# Mutating a helical minibinder against RNA signal recognition particle

The target is a protein annotated as RNA signal recognition particle, possibly a single domain of it.

Target sequence: MKKNKENYVDGFLLVVPKEKVEEYKKMAEGAKKLWLQHGALDYKECIGEDLNPKPPEGAPEIPLPRSFIEAAGAKPDETVWFSFIVFESRKHRDQVNAKVMVDMEKEMKDFKDKSMPLDIGRVFYGGFKVEVGG

The starting design is a 90-residue minibinder: MDEDEEELLEYLEKMLDILKRLVERLSRSSDEEERPALRFMFDFLFFFLEIFVDSLSSEDVSEEEREELEEIFEEAQEVYERYKRAVEEQ

Backbone model:
């Protein structure tokens, strides 16, 4: 019997230039297929929409949360993305990721047809153990 | 060794082979669109290879498996040095 739950998440914070959003979405659809077919439990690519909320005029002075725009270092012509992949466990995540990395070469069989919408040096990445879930 | 760890080790060797092929192709390419894609793919795979090697190095593995990991690590460093030269040279 399986007792596994959604217990591990890889998280990404990244920027995509506005003019490259459609190219990024196409790349992300391919990535979604790869991760899901190798056993990832969920895959989401989330474009930032309400990233600079402010209190109304006249509100009491309180500390404000810092923005994802600042965290990502996004410029006015860039979009911010919060993306994540859900796994059963750390081991499951490592196994799935290794399989995806090997199959990634097949997805890039013709590099001339693919634009590079990402700068890896600006990507935040890490694994997170789910401590409270549902 | 656990089957999951042996399987991951096998995939690390496959990833190393892919990295070698990417360096060879990068060394021969002058295409403005191909070169950045090859560098992106190399950086992406190399980053994960290093993470997986480090993860397995923290496990209780047999002496034979540890020697294999050390060989992968050393070979990856050699491939990385070739990669750096391919990026810097035209």
């Amino acid at each position: 019997m399986k007792k596994n739950k959604e217990n591990y998440v890889d998280g990404f914070l990244l920027v995509v230039p506005k003019e490259k959003v459609e190219e990024y979405k196409k790349m992300a659809e391919g990535a979604k297929k790869l991760w899901l077919q190798h056993g990832a439990l969920d895959y989401k690519e989330c474009i930032g929409e309400d990233l600079n909320p402010k209190p109304p005029e006249g509100a009491p002075e309180i500390p404000l949360p810092r923005s994802f725009i600042e965290a990502a270092g996004a410029k006015p012509d860039e979009t911010v993305w919060f993306s994540f992949i859900v796994f059963e466990s750390r081991k499951h995540r490592d196994q799935v990721n290794a399989k995806v990395m090997v199959d990634m070469e097949k997805e890039m069989k013709d590099f001339k047809d693919k634009s590079m919408p990402l700068d890896i040096g600006r990507v935040f990445y890490g694994g997170f153990k789910v401590e409270v879930g549902g | 060794m656990d089957e999951d760890e042996e399987e991951l080790l096998e995939y690390l060797e496959k990833m190393l082979d892919i990295l070698k092929r990417l360096v060879e192709r990068l060394s021969r390419s002058s295409d403005e669109e191909e070169r950045p894609a090859l560098r992106f793919m190399f950086d992406f795979l190399f980053f994960f290879l290093e993470i997986f090697v480090d993860s397995l190095s923290s496990e209780d593995v047999s002496e034979e498996e540890r020697e294999e990991l050390e060989e992968i690590f050393e070979e990856a460093q050699e491939v990385y040095e070739r990669y750096k030269r391919a990026v810097e040279e035209q």

The site runs along a target helix from R90 to K109, where M101, V102, M104 and M108 lie among charged residues. Beside it are a loop spanning F111 to D119, helical M27, W35 and I120, and strand residues F12 and Y125. The binder meets this surface with helices 1 and 2.

All structures and binding outcomes here come from computation, not experiment. Mutations are always in the binder, and each variant is built on and compared with the baseline, the best design so far.

## L38->S

L38, in helix 2, rests against target F111. The predicted binding outcome for L38->S, relative to the starting design, is a gain. Serine makes no lasting contact, and binder D31 loses its salt bridge to target K112, so the contacts do not explain the gain. S38 enters the baseline.

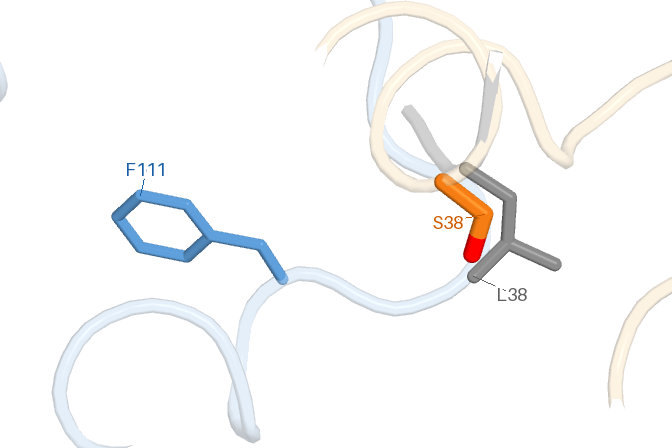
L38->S beside target F111, with the old side chain gray, the new one orange and target residues blue. In every panel, a dashed line is a polar contact in that particular model; the text counts only contacts that most of the models share.

## M41->F/L45->H

In helix 2, M41 touches target M104 and M108, and L45 touches target M101. With both mutations, predicted recognition of the target improves. F41 additionally reaches target F111, while H45 lies against target M101 and M104 and hydrogen-bonds to the M101 backbone. Binder L22 also meets target M108. Rings suit flexible methionines, and the hydrogen bond may help fix their placement, though neither mutation is isolated. Both are carried forward.

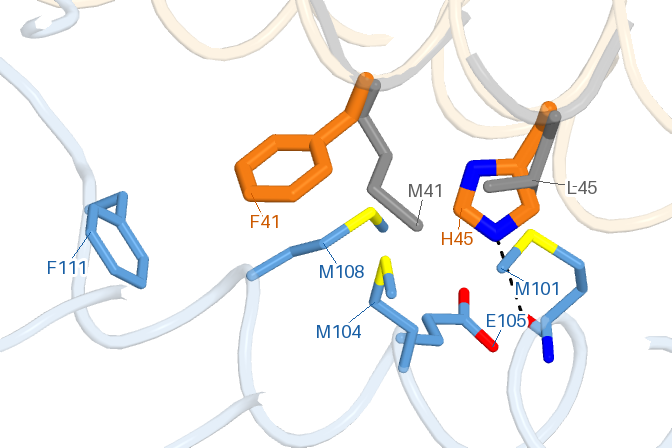
M41->F/L45->H with target M101, M104, E105, M108 and F111.

## F44->Y

F44, in helix 2, sits among target M101, M104 and I120. Judged against the baseline, F44->Y confers diminished predicted binding. Tyrosine keeps the same neighbors, so the likely cost is a hydroxyl buried in nonpolar surroundings without a partner. F44 stays.

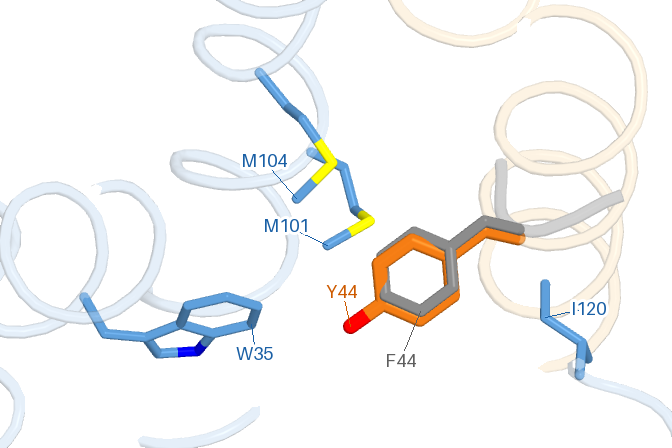
F44->Y with target W35, M101, M104 and I120.

## A37->S/D43->E

In helix 2, A37 contacts target F111 and D43 grazes target I120. The computed binding call for this pair is a loss. S37 only brushes target F111, D113 and M116, and E43 remains marginal, although binder I51 gains target Y125. Weakening a small nonpolar contact may matter, but the mutations are not separated. Neither is kept.

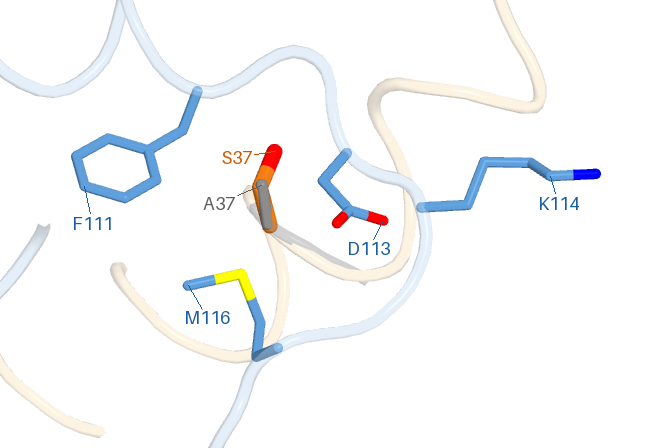
A37->S with target F111, D113, K114 and M116.

## F47->M

F47, in helix 2, leans on target Y125. Predicted affinity for the F47->M variant stays about the same. Methionine gives up that contact and only skims target I120. Elsewhere, binder F44, H45 and F48 gain target W35, M108 and N97 respectively, while binder A37 loses target F111. These shifts may offset one another. The baseline is unchanged.

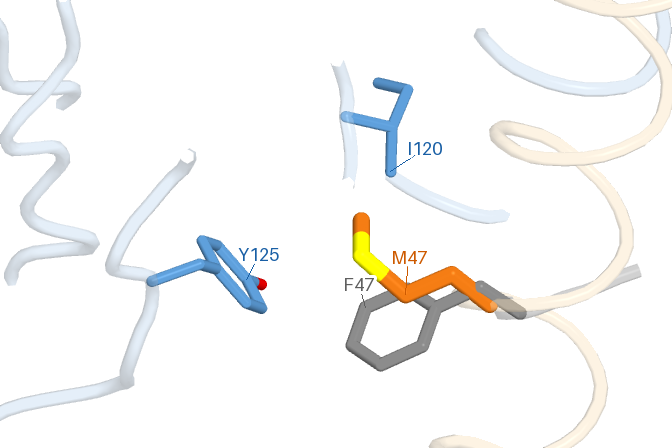
F47->M with target I120 and Y125.

## F52->L

F52, in helix 2, covers target D94, N97 and A98. Against the baseline, the modelled outcome for F52->L is a gain. Leucine keeps target D94 and A98, and binder S55 now hydrogen-bonds to target D94. Binder L8 and I51 gain target D94 and Y125 respectively, though binder F40 loses target M27. A smaller hydrophobe probably lets the neighbors settle closer. L52 joins the baseline.

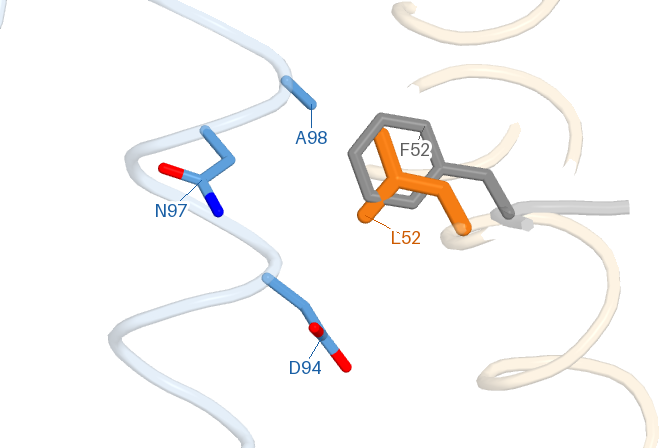
F52->L with target D94, N97 and A98.

## D2->P/L8->I/Y11->W/E33->I

D2, in the opening loop, forms a salt bridge with target K91. In helix 1, L8 touches target D94, and Y11 spans target A98, K99 and V102. E33, in helix 2, meets target K114. With these mutations, recognition is predicted to deteriorate. P2 and I33 lose contact, I8 adds target Q95, and W11 keeps the tyrosine's partners. Removing acids near target lysines may outweigh the added packing, but no single cause is established. The set is dropped.

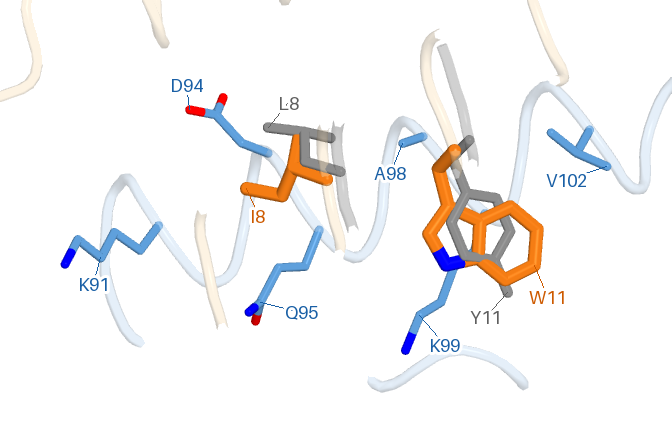
Y11->W and L8->I with target K91, D94, Q95, A98, K99 and V102.

## E5->D/E7->Q/E33->T/F40->Y

In helix 1, E5 grazes target K91 and E7 pairs with target K99. In helix 2, E33 meets target K114, and F40 lies against target M116, L118 and I120. This combination confers weaker predicted binding than the baseline. D5 gains a salt bridge to target K91, Q7 loses the one to target K99, and T33 shifts to target D113. Y40 keeps the same partners but brings a hydroxyl to a greasy patch, one possible cause among several. None is kept.

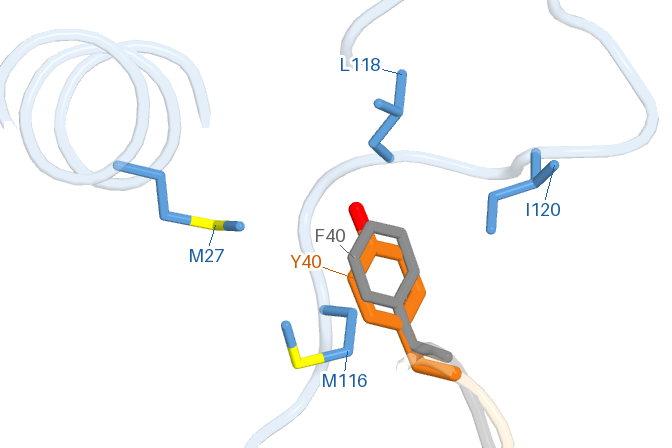
F40->Y with target M27, M116, L118 and I120.

## M15->I

M15, in helix 1, contacts target M101. The computed call for M15->I is essentially no change. Isoleucine holds that contact, and binder F44 picks up target W35. Either nonpolar shape seems to serve, and M15 stays.

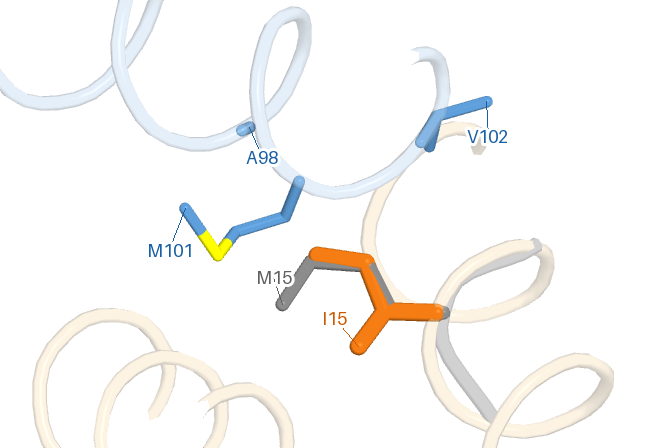
M15->I with target A98, M101 and V102.

## F40->H

F40 occupies the patch formed by target M116, L118 and I120. Predicted affinity for F40->H goes down. Histidine keeps target M116 and hydrogen-bonds to target D113, but leaves L118 and I120. Binder E33 and E34 gain salt bridges to target K114 and K112, while binder D4 loses its hydrogen bond to target Q95. The new polar contacts apparently cannot replace the hydrophobic cover. F40 stays.

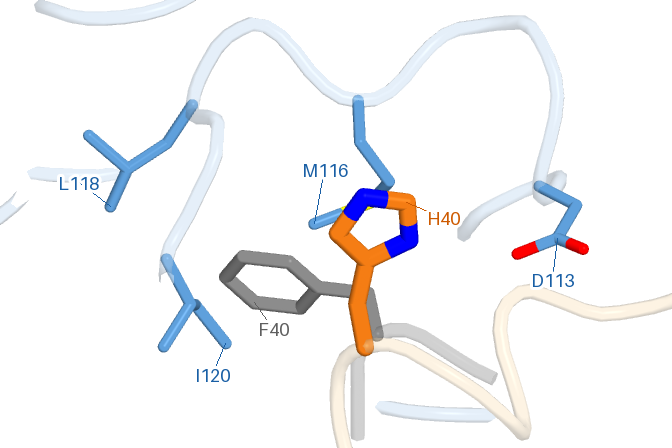
F40->H with target D113, M116, L118 and I120.

## Y11->L/D43->E

Y11 spans target A98, K99 and V102, and D43 sits at the fringe of target I120. The predicted outcome for the pair, compared with the baseline, is a wash. Both new residues reproduce the old contacts. Binder M15 gains target A98, while binder D2 loses its salt bridge to target K91. Position 11 seems not to require a ring. Neither mutation is adopted.

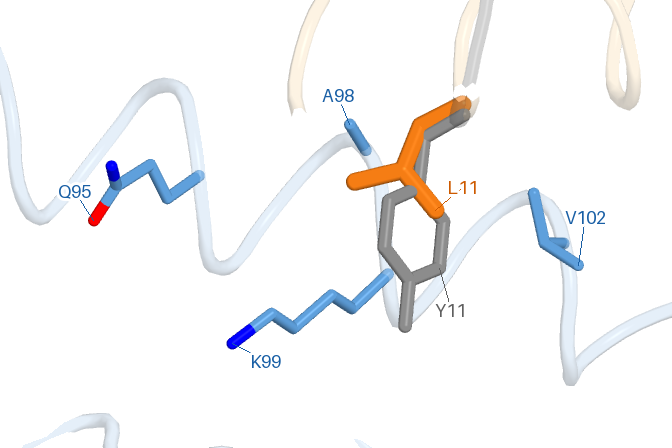
Y11->L with target Q95, A98, K99 and V102.

## L52->D

L52 rests on target D94 and A98. With L52->D, modelled recognition deteriorates sharply. Aspartate makes no stable contact, and binder D2, D4 and E7 lose their polar links to target K91, Q95 and K99. Repulsion from target D94, together with the lost packing, probably loosens this end of the interface. L52 stays.

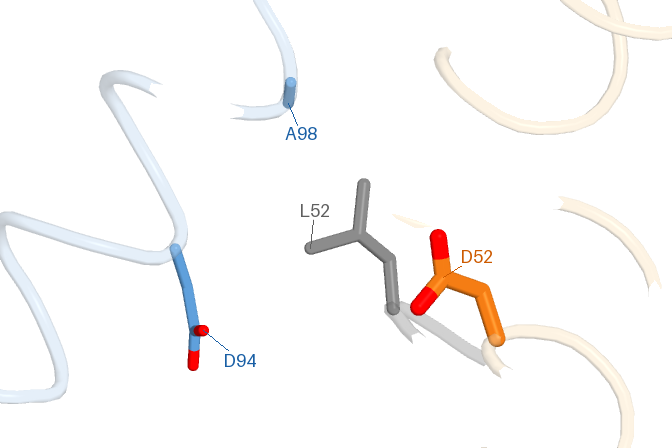
L52->D with target D94 and A98.

## F40->L

The F40 ring reaches across target M116, L118 and I120. Against the baseline, F40->L confers greatly diminished predicted binding. Leucine retains only target M116, and new contacts from binder L8 to target Q95 and binder D43 to target I120 do not compensate. Hydrophobicity alone seems insufficient without the ring's breadth. The mutation is dropped.

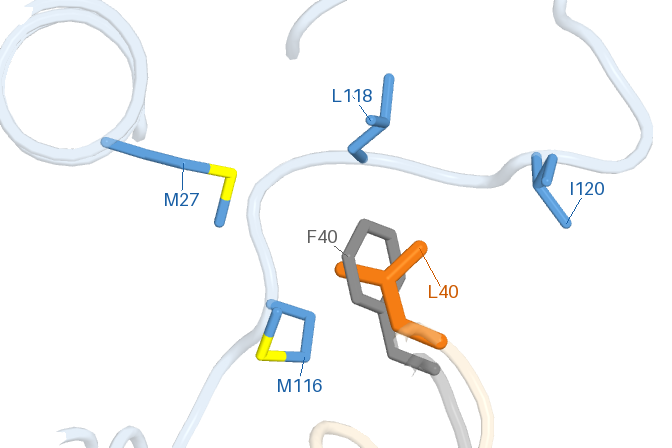
F40->L with target M27, M116, L118 and I120.

## R21->N/E32->W/F44->H/F47->V

R21, in helix 1, forms a salt bridge with target E105. In helix 2, E32 grazes target K114, F44 sits among target M101, M104 and I120, and F47 meets target Y125. The computed call for this set is a large loss. N21 loses the salt bridge, and W32 and V47 find no lasting partner. H44 keeps its neighbors but, like the earlier tyrosine, adds polarity among them. Any of these could contribute, and none is kept.

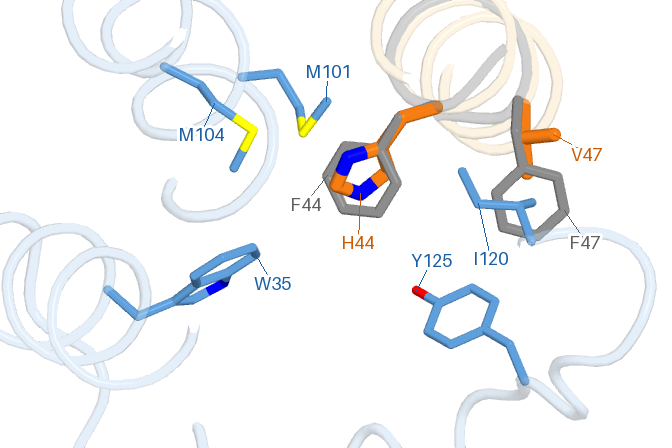
F44->H and F47->V with target W35, M101, M104, I120 and Y125.

## F47->M/S55->T

F47 contacts target Y125, and S55, later in helix 2, hydrogen-bonds to target R90 and D94. Predicted affinity for this variant stays roughly level. M47 reaches target Y125 this time, while T55 bonds only to target R90. Binder L52 and E7 lose their contacts, but binder L8, A37 and D43 gain some, perhaps evening the balance. The baseline stands.

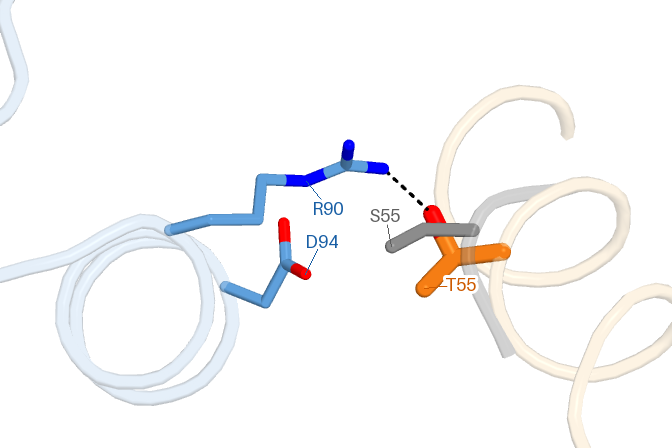
S55->T with target R90 and D94.

## M15->Q

M15 lies against target M101. The modelled outcome for M15->Q, relative to the baseline, is a loss. Glutamine still reaches target M101, but binder E7 loses its salt bridge to target K99 and binder L52 slips off target A98. Since isoleucine is tolerated, the polar amide is the likely problem. M15 stays.

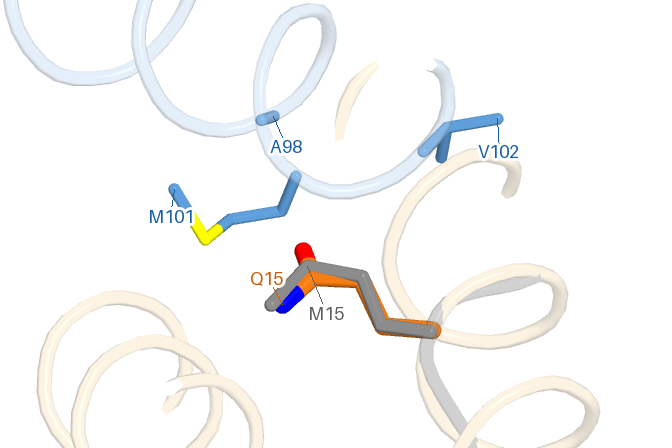
M15->Q with target A98, M101 and V102.

## F48->Y

F48, in helix 2, touches target M101 and Y125. With F48->Y, recognition is expected to continue largely unaltered. Tyrosine keeps target M101 and trades Y125 for N97. That polar neighbor may make a hydroxyl easier to accommodate than at position 44. F48 is retained.

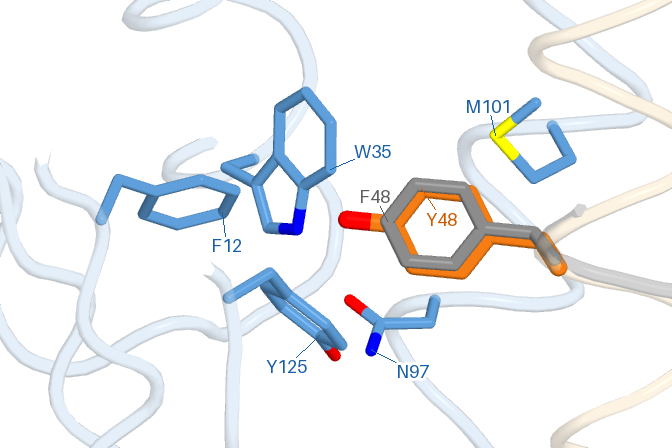
F48->Y with target F12, W35, N97, M101 and Y125.

## P36->G/D43->E/F47->M/I51->N

Along helix 2, P36 touches target K114, D43 grazes target I120, and F47 and I51 both contact target Y125. Judged against the baseline, this set confers improved predicted binding. N51 hydrogen-bonds to target R93 and, like M47, keeps target Y125. E43 rests on target I120 despite the like charge of nearby target D119, and G36 just brushes target M116. Binder F40, F44 and F48 gain target M27, W35 and F12 respectively, though binder E7 loses its salt bridge.

The new hydrogen bond and deeper seating of the rings may explain the gain. E43 and M47 bring no benefit in earlier variants, which hints at N51, G36 or the combination without proving any. All four are carried forward.

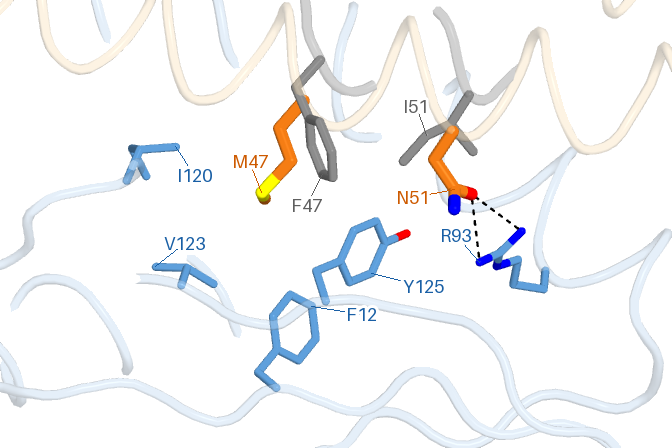
I51->N and F47->M with target F12, R93, I120, V123 and Y125.

## R25->K/E33->R/F40->L/N51->R

R25, in helix 1, skims target M108 and K109, and E33 contacts target D113. F40 covers target M27, M116, L118 and I120, while N51 bonds to target R93 and touches target Y125. The predicted binding call for this set is a loss. K25 and R33 make little or no contact, and L40 gives up target M27. R51 keeps target Y125 but replaces the hydrogen bond with a positive charge beside target R93. That repulsion and F40->L, already unfavorable alone, are plausible causes. None is kept.

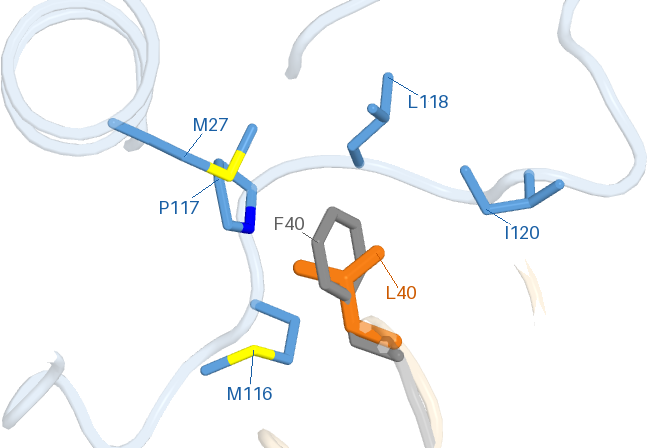
F40->L with target M27, M116, P117, L118 and I120.

## The resulting design

The best design overall carries P36->G/L38->S/M41->F/D43->E/L45->H/F47->M/I51->N/F52->L. It is predicted to bind far better than the start, with a confidently modelled interface.

Final sequence: MDEDEEELLEYLEKMLDILKRLVERLSRSSDEEERGASRFFFEFHFMFLENLVDSLSSEDVSEEEREELEEIFEEAQEVYERYKRAVEEQ

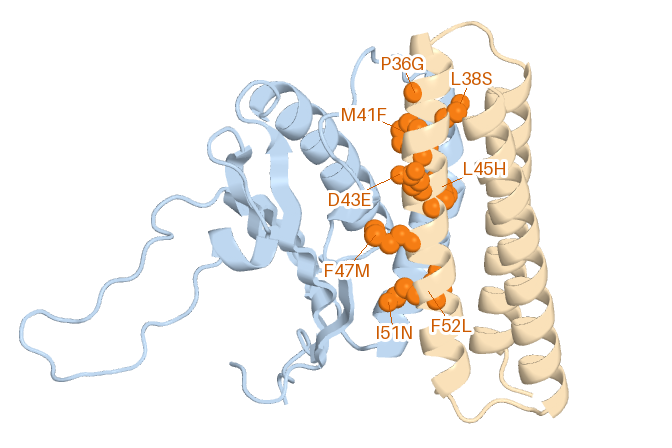
The whole final complex, with the target pale blue, the binder pale orange and side chains that differ from the start as orange spheres.

## What this target wants

The predictions favor an aromatic core on binder helix 2. Phenylalanine is preferred at position 40, over target M27, M116, L118 and I120, and at position 44, among target W35, M101, M104 and I120. F41 and H45 are favored as a pair along the target's methionines, with histidine bonding to the backbone. Position 48 accepts phenylalanine or tyrosine, and position 47 phenylalanine or methionine.

Near target D94 and A98, the predictions favor leucine at binder position 52. On helix 1, position 15 suits a nonpolar side chain against target M101, and position 11 appears to accept tyrosine or leucine. Polar links line the rim of the final model: binder D2 to target K91, binder R21 to target E105, binder N51 to target R93, binder S55 to target D94, and binder S58 and E59 to target R90. Their individual worth is untested.

The predictions argue against leucine or histidine at binder position 40, polar groups at 15 and 44, and an acid at 52. Less certainly, they disfavor a base at 51. Extra polar contacts at the rim do not appear to make up for lost packing in the core.